# Remodelling a helical minibinder against a Zavarzinia GFA family protein

The target is a GFA family protein from Zavarzinia, possibly a single domain of it: MSDAPARPVTAADPLTGSCLCGAVRYRITAAPNSVSHCHCTLCRKAAGAGFVTWATVPRAAFALEGRVTEYAWSPRSRRQFCARCGSQLTFRFVELAEEIDFTCATLDDPSRISPEYHTWVSKQLPWIVLGEDNIPHYAEWGVDSVPEGA

The starting design is a 76-residue minibinder: QDQSQLSKRKQRLFERRLKMFRRQFRQARDAAVAQAAATGDVAGALKAYKRRVRHIRRRMRQFLKAFELDEMDAHQ

The site runs from an acidic patch on the target (Glu95, Glu98, Glu99, Asp101), across hydrophobic Phe93 and Leu96, to a region framed by Thr41, Leu42, Trp73 and Trp120. Target Ser74, Arg76 and Ser77 offer polar partners nearby. The binder lays its second helix along this surface, while its first helix reaches target Arg76 and Glu95.

All structures and outcomes here come from modelling, and none has been checked by experiment. Each round changes binder residues in the baseline, the best design so far; the partners they contact belong to the target.

## Round 1

Binding after Phe14→His, Lys65→Met, Leu69→Val and Glu71→Val is predicted to be about the same. Met65 keeps target Phe93 and trades Trp120 for Phe91, while the shorter Val69 loses Leu42. His14 only grazes target Arg76, and Val71 cannot pair with it, but binder Glu68 picks up a salt bridge there, which may compensate. The starting design remains the baseline.

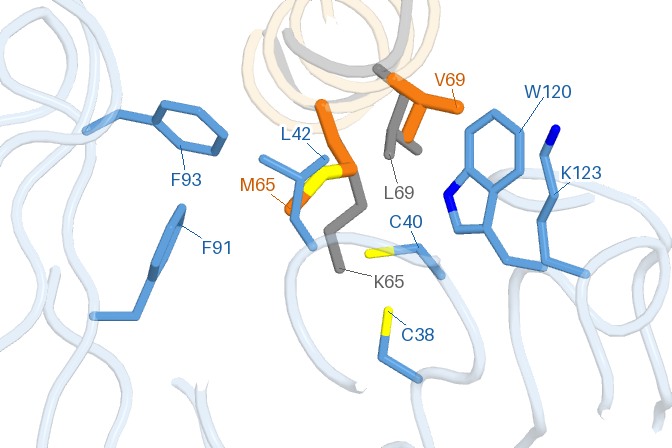
Lys65→Met and Leu69→Val near target Phe93, Leu42 and Trp120, with old side chains gray, new ones orange and target residues blue. In every panel, a dashed line is a polar contact in that particular model; the text goes by what most predictions agree on, which may be fewer bonds.

## Round 2

Relative to the baseline, Phe14→Gln, Gln62→Trp, Leu64→Phe and Asp73→Trp seem to strongly disfavor complex formation in the model. Trp62 extends from target Trp141 to Trp120 and Glu140, and Phe64 spreads beyond Phe93 to Arg76, Glu95 and Leu96. Gln14 hydrogen-bonds to target Arg76, but binder Phe67 and Glu71 lose their hold on it. The added bulk may disturb the fit, and the changes are dropped.

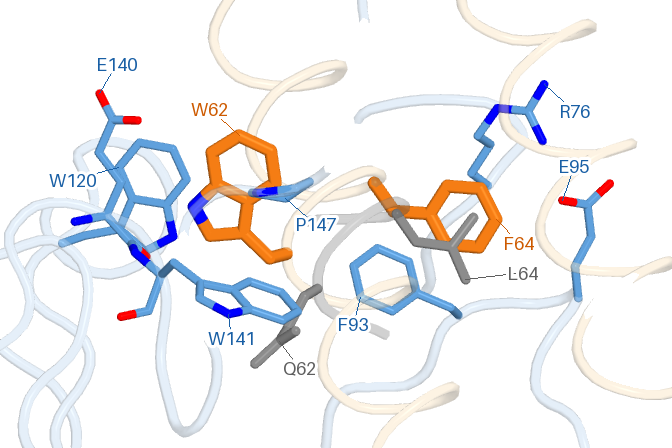
Gln62→Trp and Leu64→Phe beside target Trp141, Trp120 and Phe93.

## Round 3

Arg57→Phe, Arg59→Glu and Glu71→Arg are expected to disfavor complex formation, by a wide margin. Phe57 removes a positive charge from the acidic patch and loses target Glu98, while Arg71 replaces the salt bridge to Arg76 with a like charge. Binder Leu18, Arg22 and Met60 also let go of target Glu95. Poorer charge matching is a plausible cause, and the baseline stays.

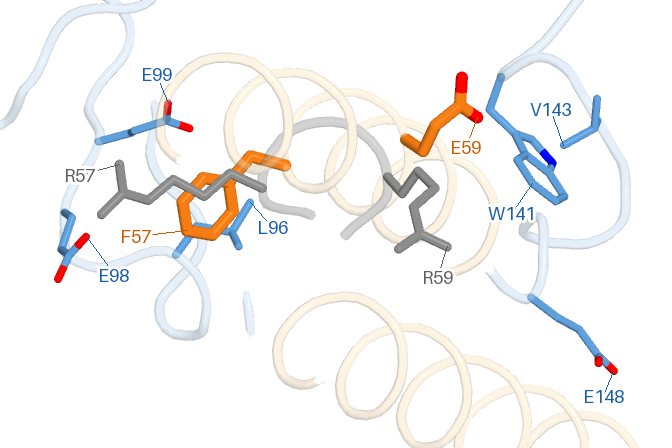
Arg57→Phe and Arg59→Glu with target Leu96, Glu98, Glu99 and Trp141.

## Round 4

The variant with Arg59→Glu, Leu64→Tyr and Glu68→Met is predicted to bind far less avidly than the baseline. Glu68 hydrogen-bonds to target Ser74 and Ser77, whereas methionine only packs in that area. Tyr64 reaches target Glu95, but binder Leu18, Arg22 and Met60 again lose it, as in the previous round, which shares Glu59. Nothing is kept.

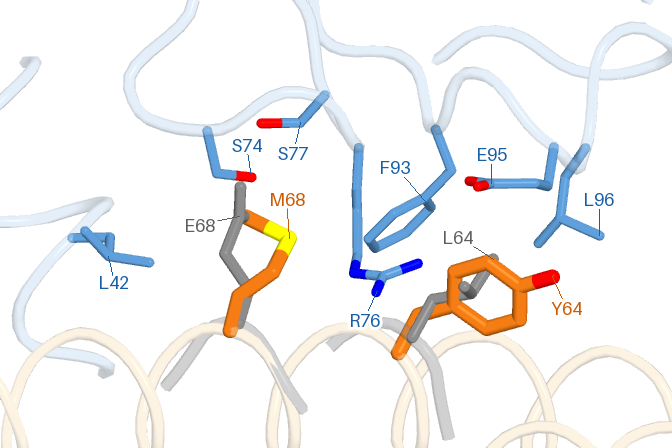
Glu68→Met and Leu64→Tyr among target Ser74, Ser77, Phe93 and Glu95.

## Round 5

Consider Met20→Gly, Arg57→Tyr, Leu64→Phe and Glu71→Met. Predicted affinity falls sharply, and the variant is discarded. The complex cannot be modelled reliably, so there are no new contacts to read. The changes remove two charges that complement the target, and glycine may loosen the first helix.

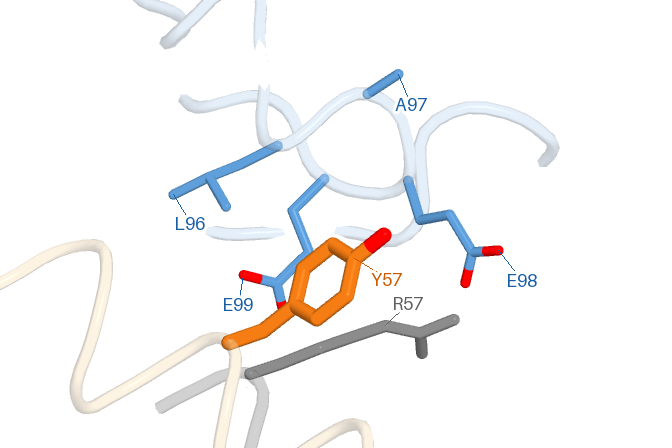
Arg57→Tyr beside target Leu96, Glu98 and Glu99.

## Round 6

After Met20→Tyr, Leu64→Val and Lys65→His, modelled binding is much weaker. Position 20 stays off the interface, Val64 still meets target Phe93, and His65 trades Trp120 for Cys40. These modest differences do not explain the drop, although valine's low helix propensity could contribute. The baseline is unchanged.

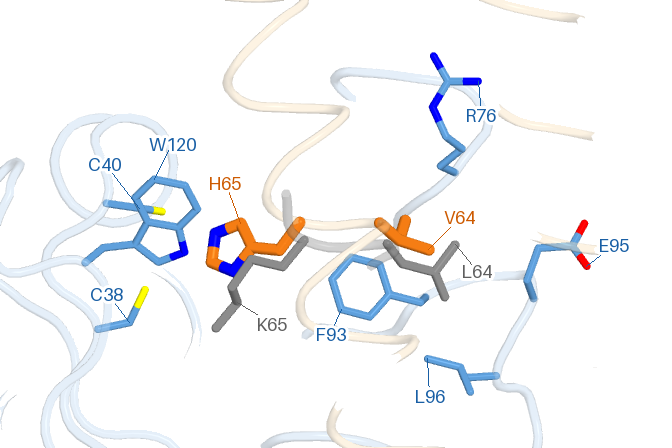
Lys65→His and Leu64→Val around target Phe93, Cys40 and Trp120.

## Round 7

Against the baseline, Phe14→Trp, Met60→Gln, Arg61→Thr and Glu68→Asp are computed to disfavor complex formation heavily. No trustworthy binding arrangement emerges. Threonine cannot reproduce the salt bridge from Arg61 to target Asp101, and aspartate may be too short to reach Ser74 and Ser77 as Glu68 does. The set is dropped.

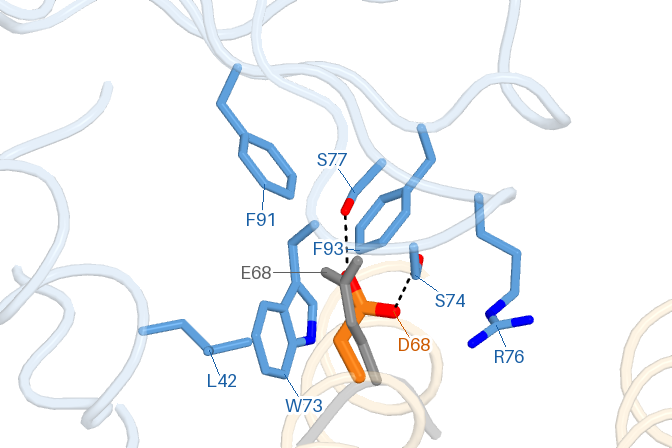
Glu68→Asp near target Ser74, Arg76 and Ser77.

## Round 8

In the model, Ala66→Met, Glu68→Leu and Glu71→Gln likely put complex formation at a large disadvantage. Leu68 packs against target Leu42, Trp73 and Phe93 but cannot hydrogen-bond to the serines. Gln71 gives up the Arg76 salt bridge, and Met66 only brushes Trp120, where alanine packed. Hydrophobic contact appears a poor substitute for this polar network, and the baseline holds.

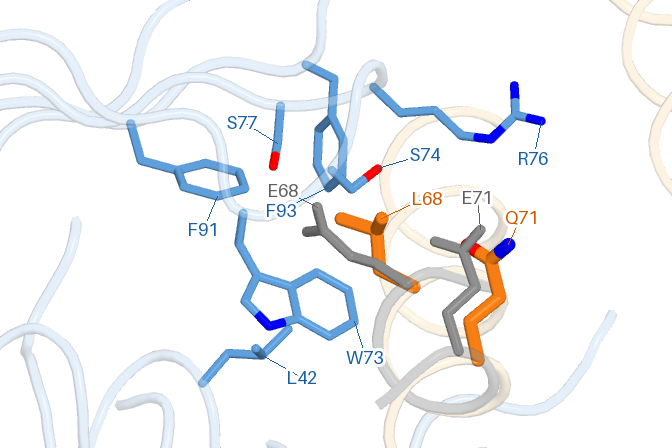
Glu68→Leu and Glu71→Gln with target Trp73, Ser74, Arg76 and Ser77.

## Round 9

The variant carrying Gln62→Val, Ala66→Ile, Phe67→Gly and Leu69→Glu is expected to bind less avidly than the baseline. Glu69 gains hydrogen bonds to target Thr41, including its backbone, but loses Leu42. Val62 and Ile66 keep their tryptophan partners, while Gly67 gives up the packing on Arg76. Glycine and two β-branched residues may also strain the helix. None is retained.

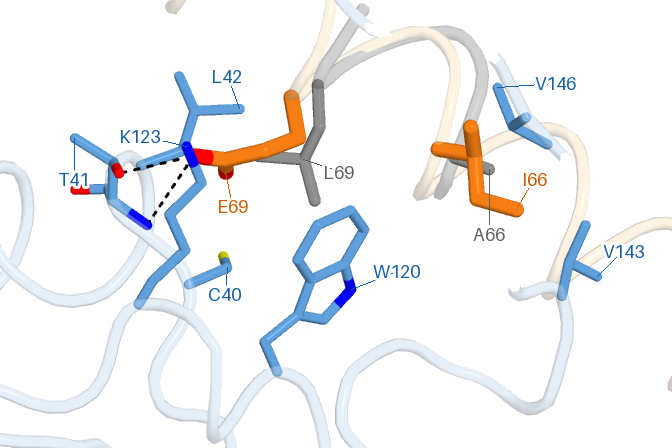
Leu69→Glu and Ala66→Ile near target Thr41, Leu42 and Trp120.

## Round 10

Take Arg17→Ser, Arg57→Leu, Leu64→Phe and Leu69→Glu. Computed affinity is lowered. Glu69 again bonds to target Thr41, and now to the Leu42 backbone too. Phe64 adds target Glu95 and Leu96, but Leu57 loses Leu96 and Glu98 and offers the acidic patch no countercharge. That may outweigh the new bonds, and the baseline stays.

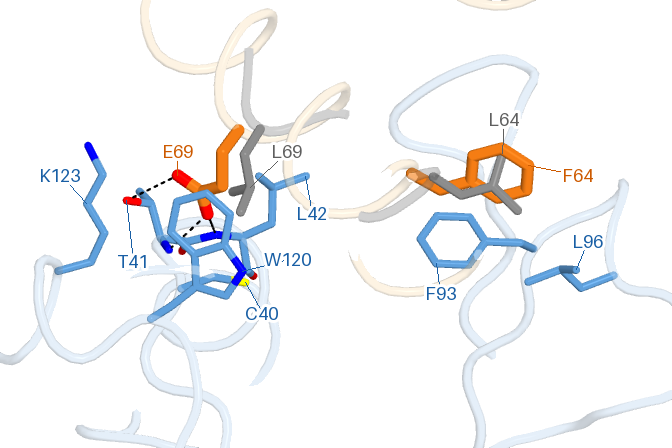
Leu69→Glu and Leu64→Phe with target Thr41, Leu42, Phe93 and Leu96.

## Round 11

Binding after Lys10→Arg, Arg54→Gln and Met72→Tyr is predicted to be stronger. Tyr72 meets the same target residues as methionine, namely Thr41, Leu42, Lys45 and Trp73, and its ring may fill that space better. Gln54 comes just within reach of target Asn33, while Arg10 makes no lasting contact. The gain cannot be assigned to one change, and all three enter the new baseline.

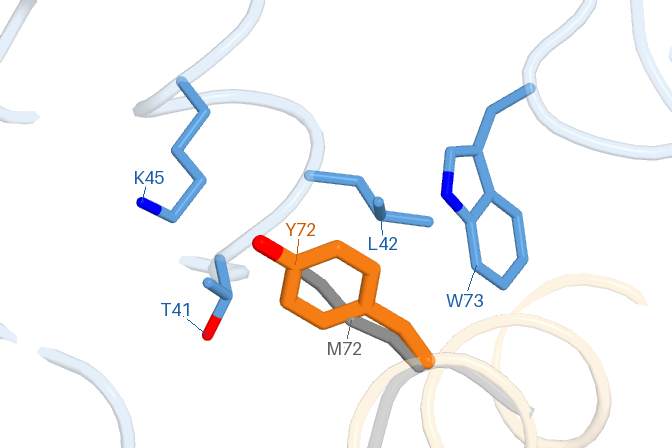
Met72→Tyr against target Thr41, Leu42, Lys45 and Trp73.

## Round 12

Relative to this baseline, Leu18→Ala, Arg57→Asn, Arg61→Lys and Leu64→Met seem to disfavor complex formation in the model. Lys61 keeps the Glu99 salt bridge that arginine makes in this baseline and adds bonds to target Asp101 and Thr56, while Met64 broadens its packing. However, Ala18 loses target Glu95 and Asn57 largely withdraws from the acidic patch. Those two truncations may be the cost, and the set is not kept.

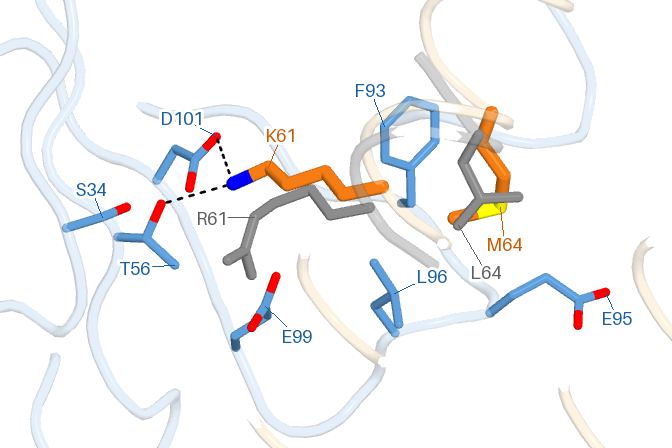
Arg61→Lys and Leu64→Met near target Thr56, Phe93, Glu99 and Asp101.

## Round 13

Leu64→Ala, Glu68→Pro, Glu71→Arg and Asp73→Glu are expected to work strongly against complex formation. Proline removes the hydrogen bonds to the target serines and probably distorts the helix. The binder shifts, with Arg71 pairing with target Glu140 rather than Arg76, and Glu73 losing the salt bridge that Asp73 makes to Lys123. The baseline is retained.

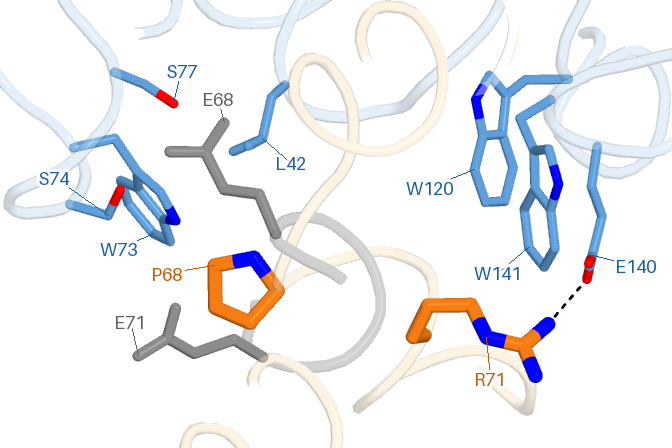
Glu68→Pro and Glu71→Arg with target Trp73, Ser74, Ser77 and Glu140.

## Round 14

The variant with Arg58→Lys, Arg61→Lys, Lys65→Met and Leu69→Gln is predicted to bind more avidly than the baseline. Lys61 again links target Thr56, Glu99 and Asp101. Met65 keeps Phe93, loses Trp120 and removes a positive charge close to target Arg79. Gln69 hydrogen-bonds to Thr41 as glutamate did, but without a charge, and packs on Leu42, Trp120 and Lys123. Lys58 makes only glancing contacts.

Lys61 and Met65 have both appeared before without a net gain, so the credit belongs to the combination. All four changes are carried forward.

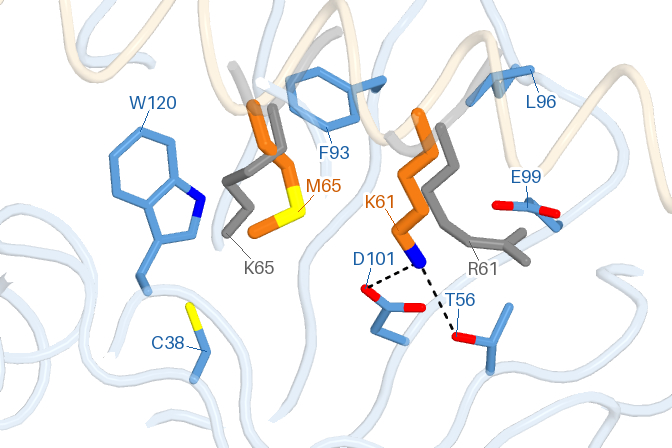
Arg61→Lys and Lys65→Met beside target Thr56, Phe93, Glu99 and Asp101.

## Round 15

Consider Arg22→Lys, His55→Tyr and Phe63→Tyr. Predicted affinity is neither raised nor lowered appreciably. Neither tyrosine engages the target, and Lys22 loses the salt bridge to target Glu95, which suggests that this pair is dispensable here. The baseline stays.

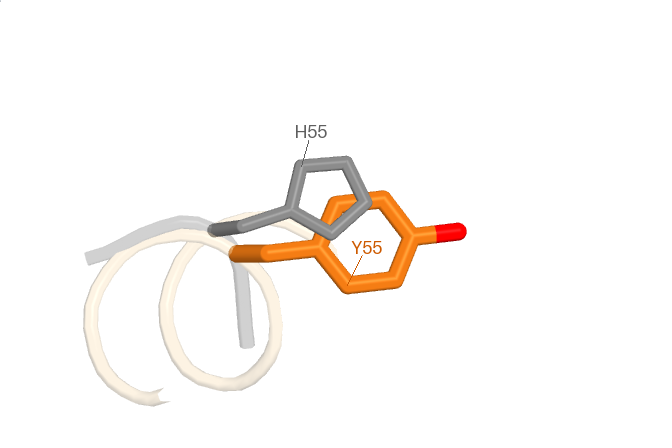
His55→Tyr, with no target residue near enough to be drawn.

## Round 16

After Leu18→Ile, Arg23→Glu and Glu71→Ser, modelled binding is essentially the same. Ile18 still packs on target Glu95, and position 23 stays clear of the interface. Ser71 keeps target Trp73 and meets Arg76 with a hydrogen bond instead of a salt bridge, perhaps enough now that binder Glu68 also pairs with that arginine. The changes are not adopted.

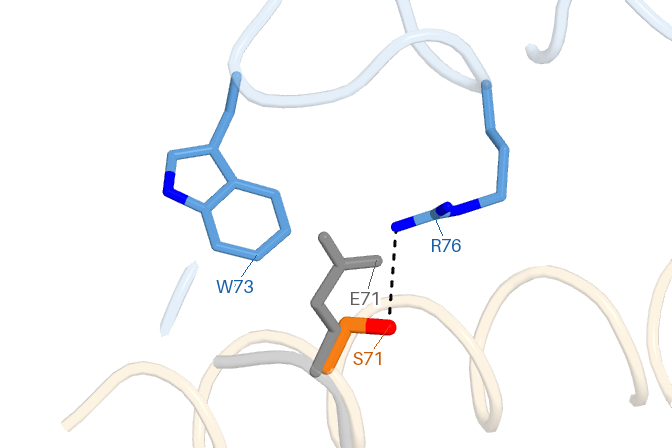
Glu71→Ser next to target Trp73 and Arg76.

## Round 17

Compared with the baseline, Arg9→Leu, Gln54→Ser, Met60→Tyr and Leu64→Ile are computed to disfavor complex formation severely. Ser54 loses the hydrogen bond that Gln54 now makes to target Asn33. Ile64 keeps Phe93 but trades Leu96 for Arg76, while Tyr60 has the same partners as methionine. The contacts only partly account for so large a fall, and the baseline stands.

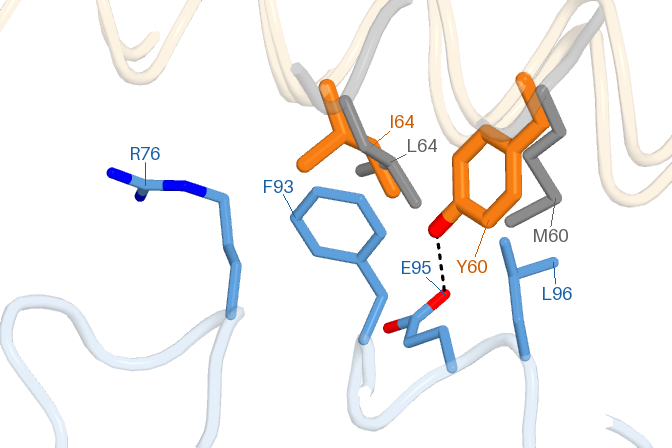
Leu64→Ile and Met60→Tyr with target Arg76, Phe93, Glu95 and Leu96.

## Round 18

Lys61→Phe, Phe63→Leu and Glu68→Arg are expected to disfavor complex formation to a large degree. The model gives no dependable placement for the binder. Phenylalanine cannot make salt bridges to target Glu99 and Asp101, and Arg68 would bring a like charge toward Arg76. The variant is discarded.

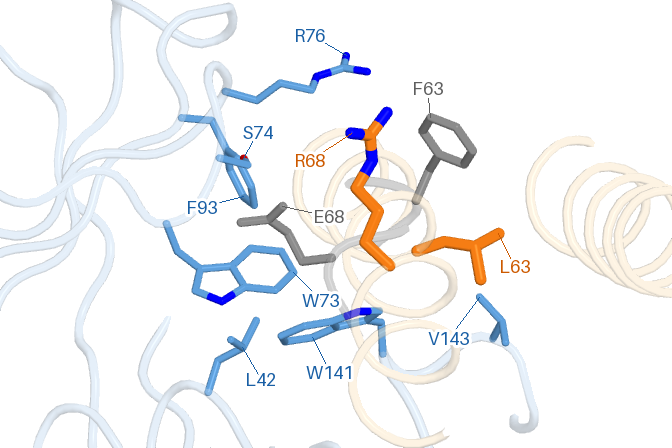
Glu68→Arg and Phe63→Leu with target Trp73, Ser74, Arg76 and Trp141.

## The final design

The best design is that of round 14, which has a confidently modelled interface and is predicted to bind better than the start. It combines Lys10→Arg, Arg54→Gln, Arg58→Lys, Arg61→Lys, Lys65→Met, Leu69→Gln and Met72→Tyr.

Its sequence is: QDQSQLSKRRQRLFERRLKMFRRQFRQARDAAVAQAAATGDVAGALKAYKRRVQHIRKRMKQFLMAFEQDEYDAHQ

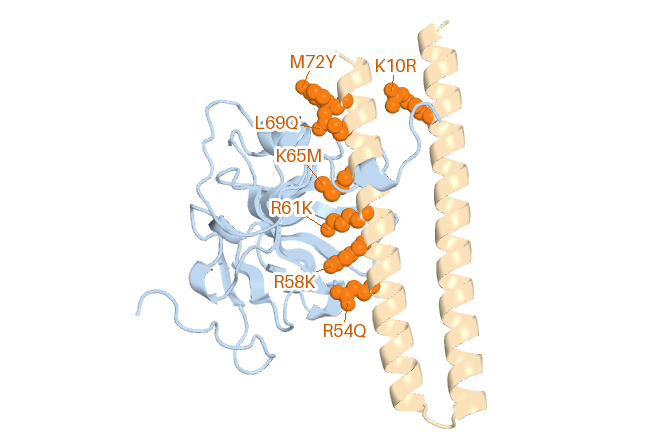
The whole final complex, with the target pale blue, the binder pale orange and side chains that differ from the start as orange spheres.

## What this target wants

The predictions favor a helix that matches the target's charges on both sides of a hydrophobic centre. Binder Arg57 and a basic residue at 61, lysine in the best design, face the acidic patch. Leu64 and Met65 cover target Phe93, and Glu68 ties together Ser74, Ser77 and Arg76. Every round that replaces Arg57, Leu64 or Glu68 fares worse, although always with other changes present.

Further along, the models favor a neutral hydrogen-bonding glutamine at 69 for target Thr41, and tyrosine at 72 against Leu42 and Trp73. At the edges, binder Gln54 bonds to target Asn33 and Asp73 pairs with Lys123. Position 71 is more forgiving, accepting valine or serine in the combinations tried.

The predictions argue against positive charge at 68 or 71 near target Arg76, loss of the basic side chains facing the acidic patch, and glycine or proline within the helices. They also give no support to adding bulk at 64 simply to touch more of the target.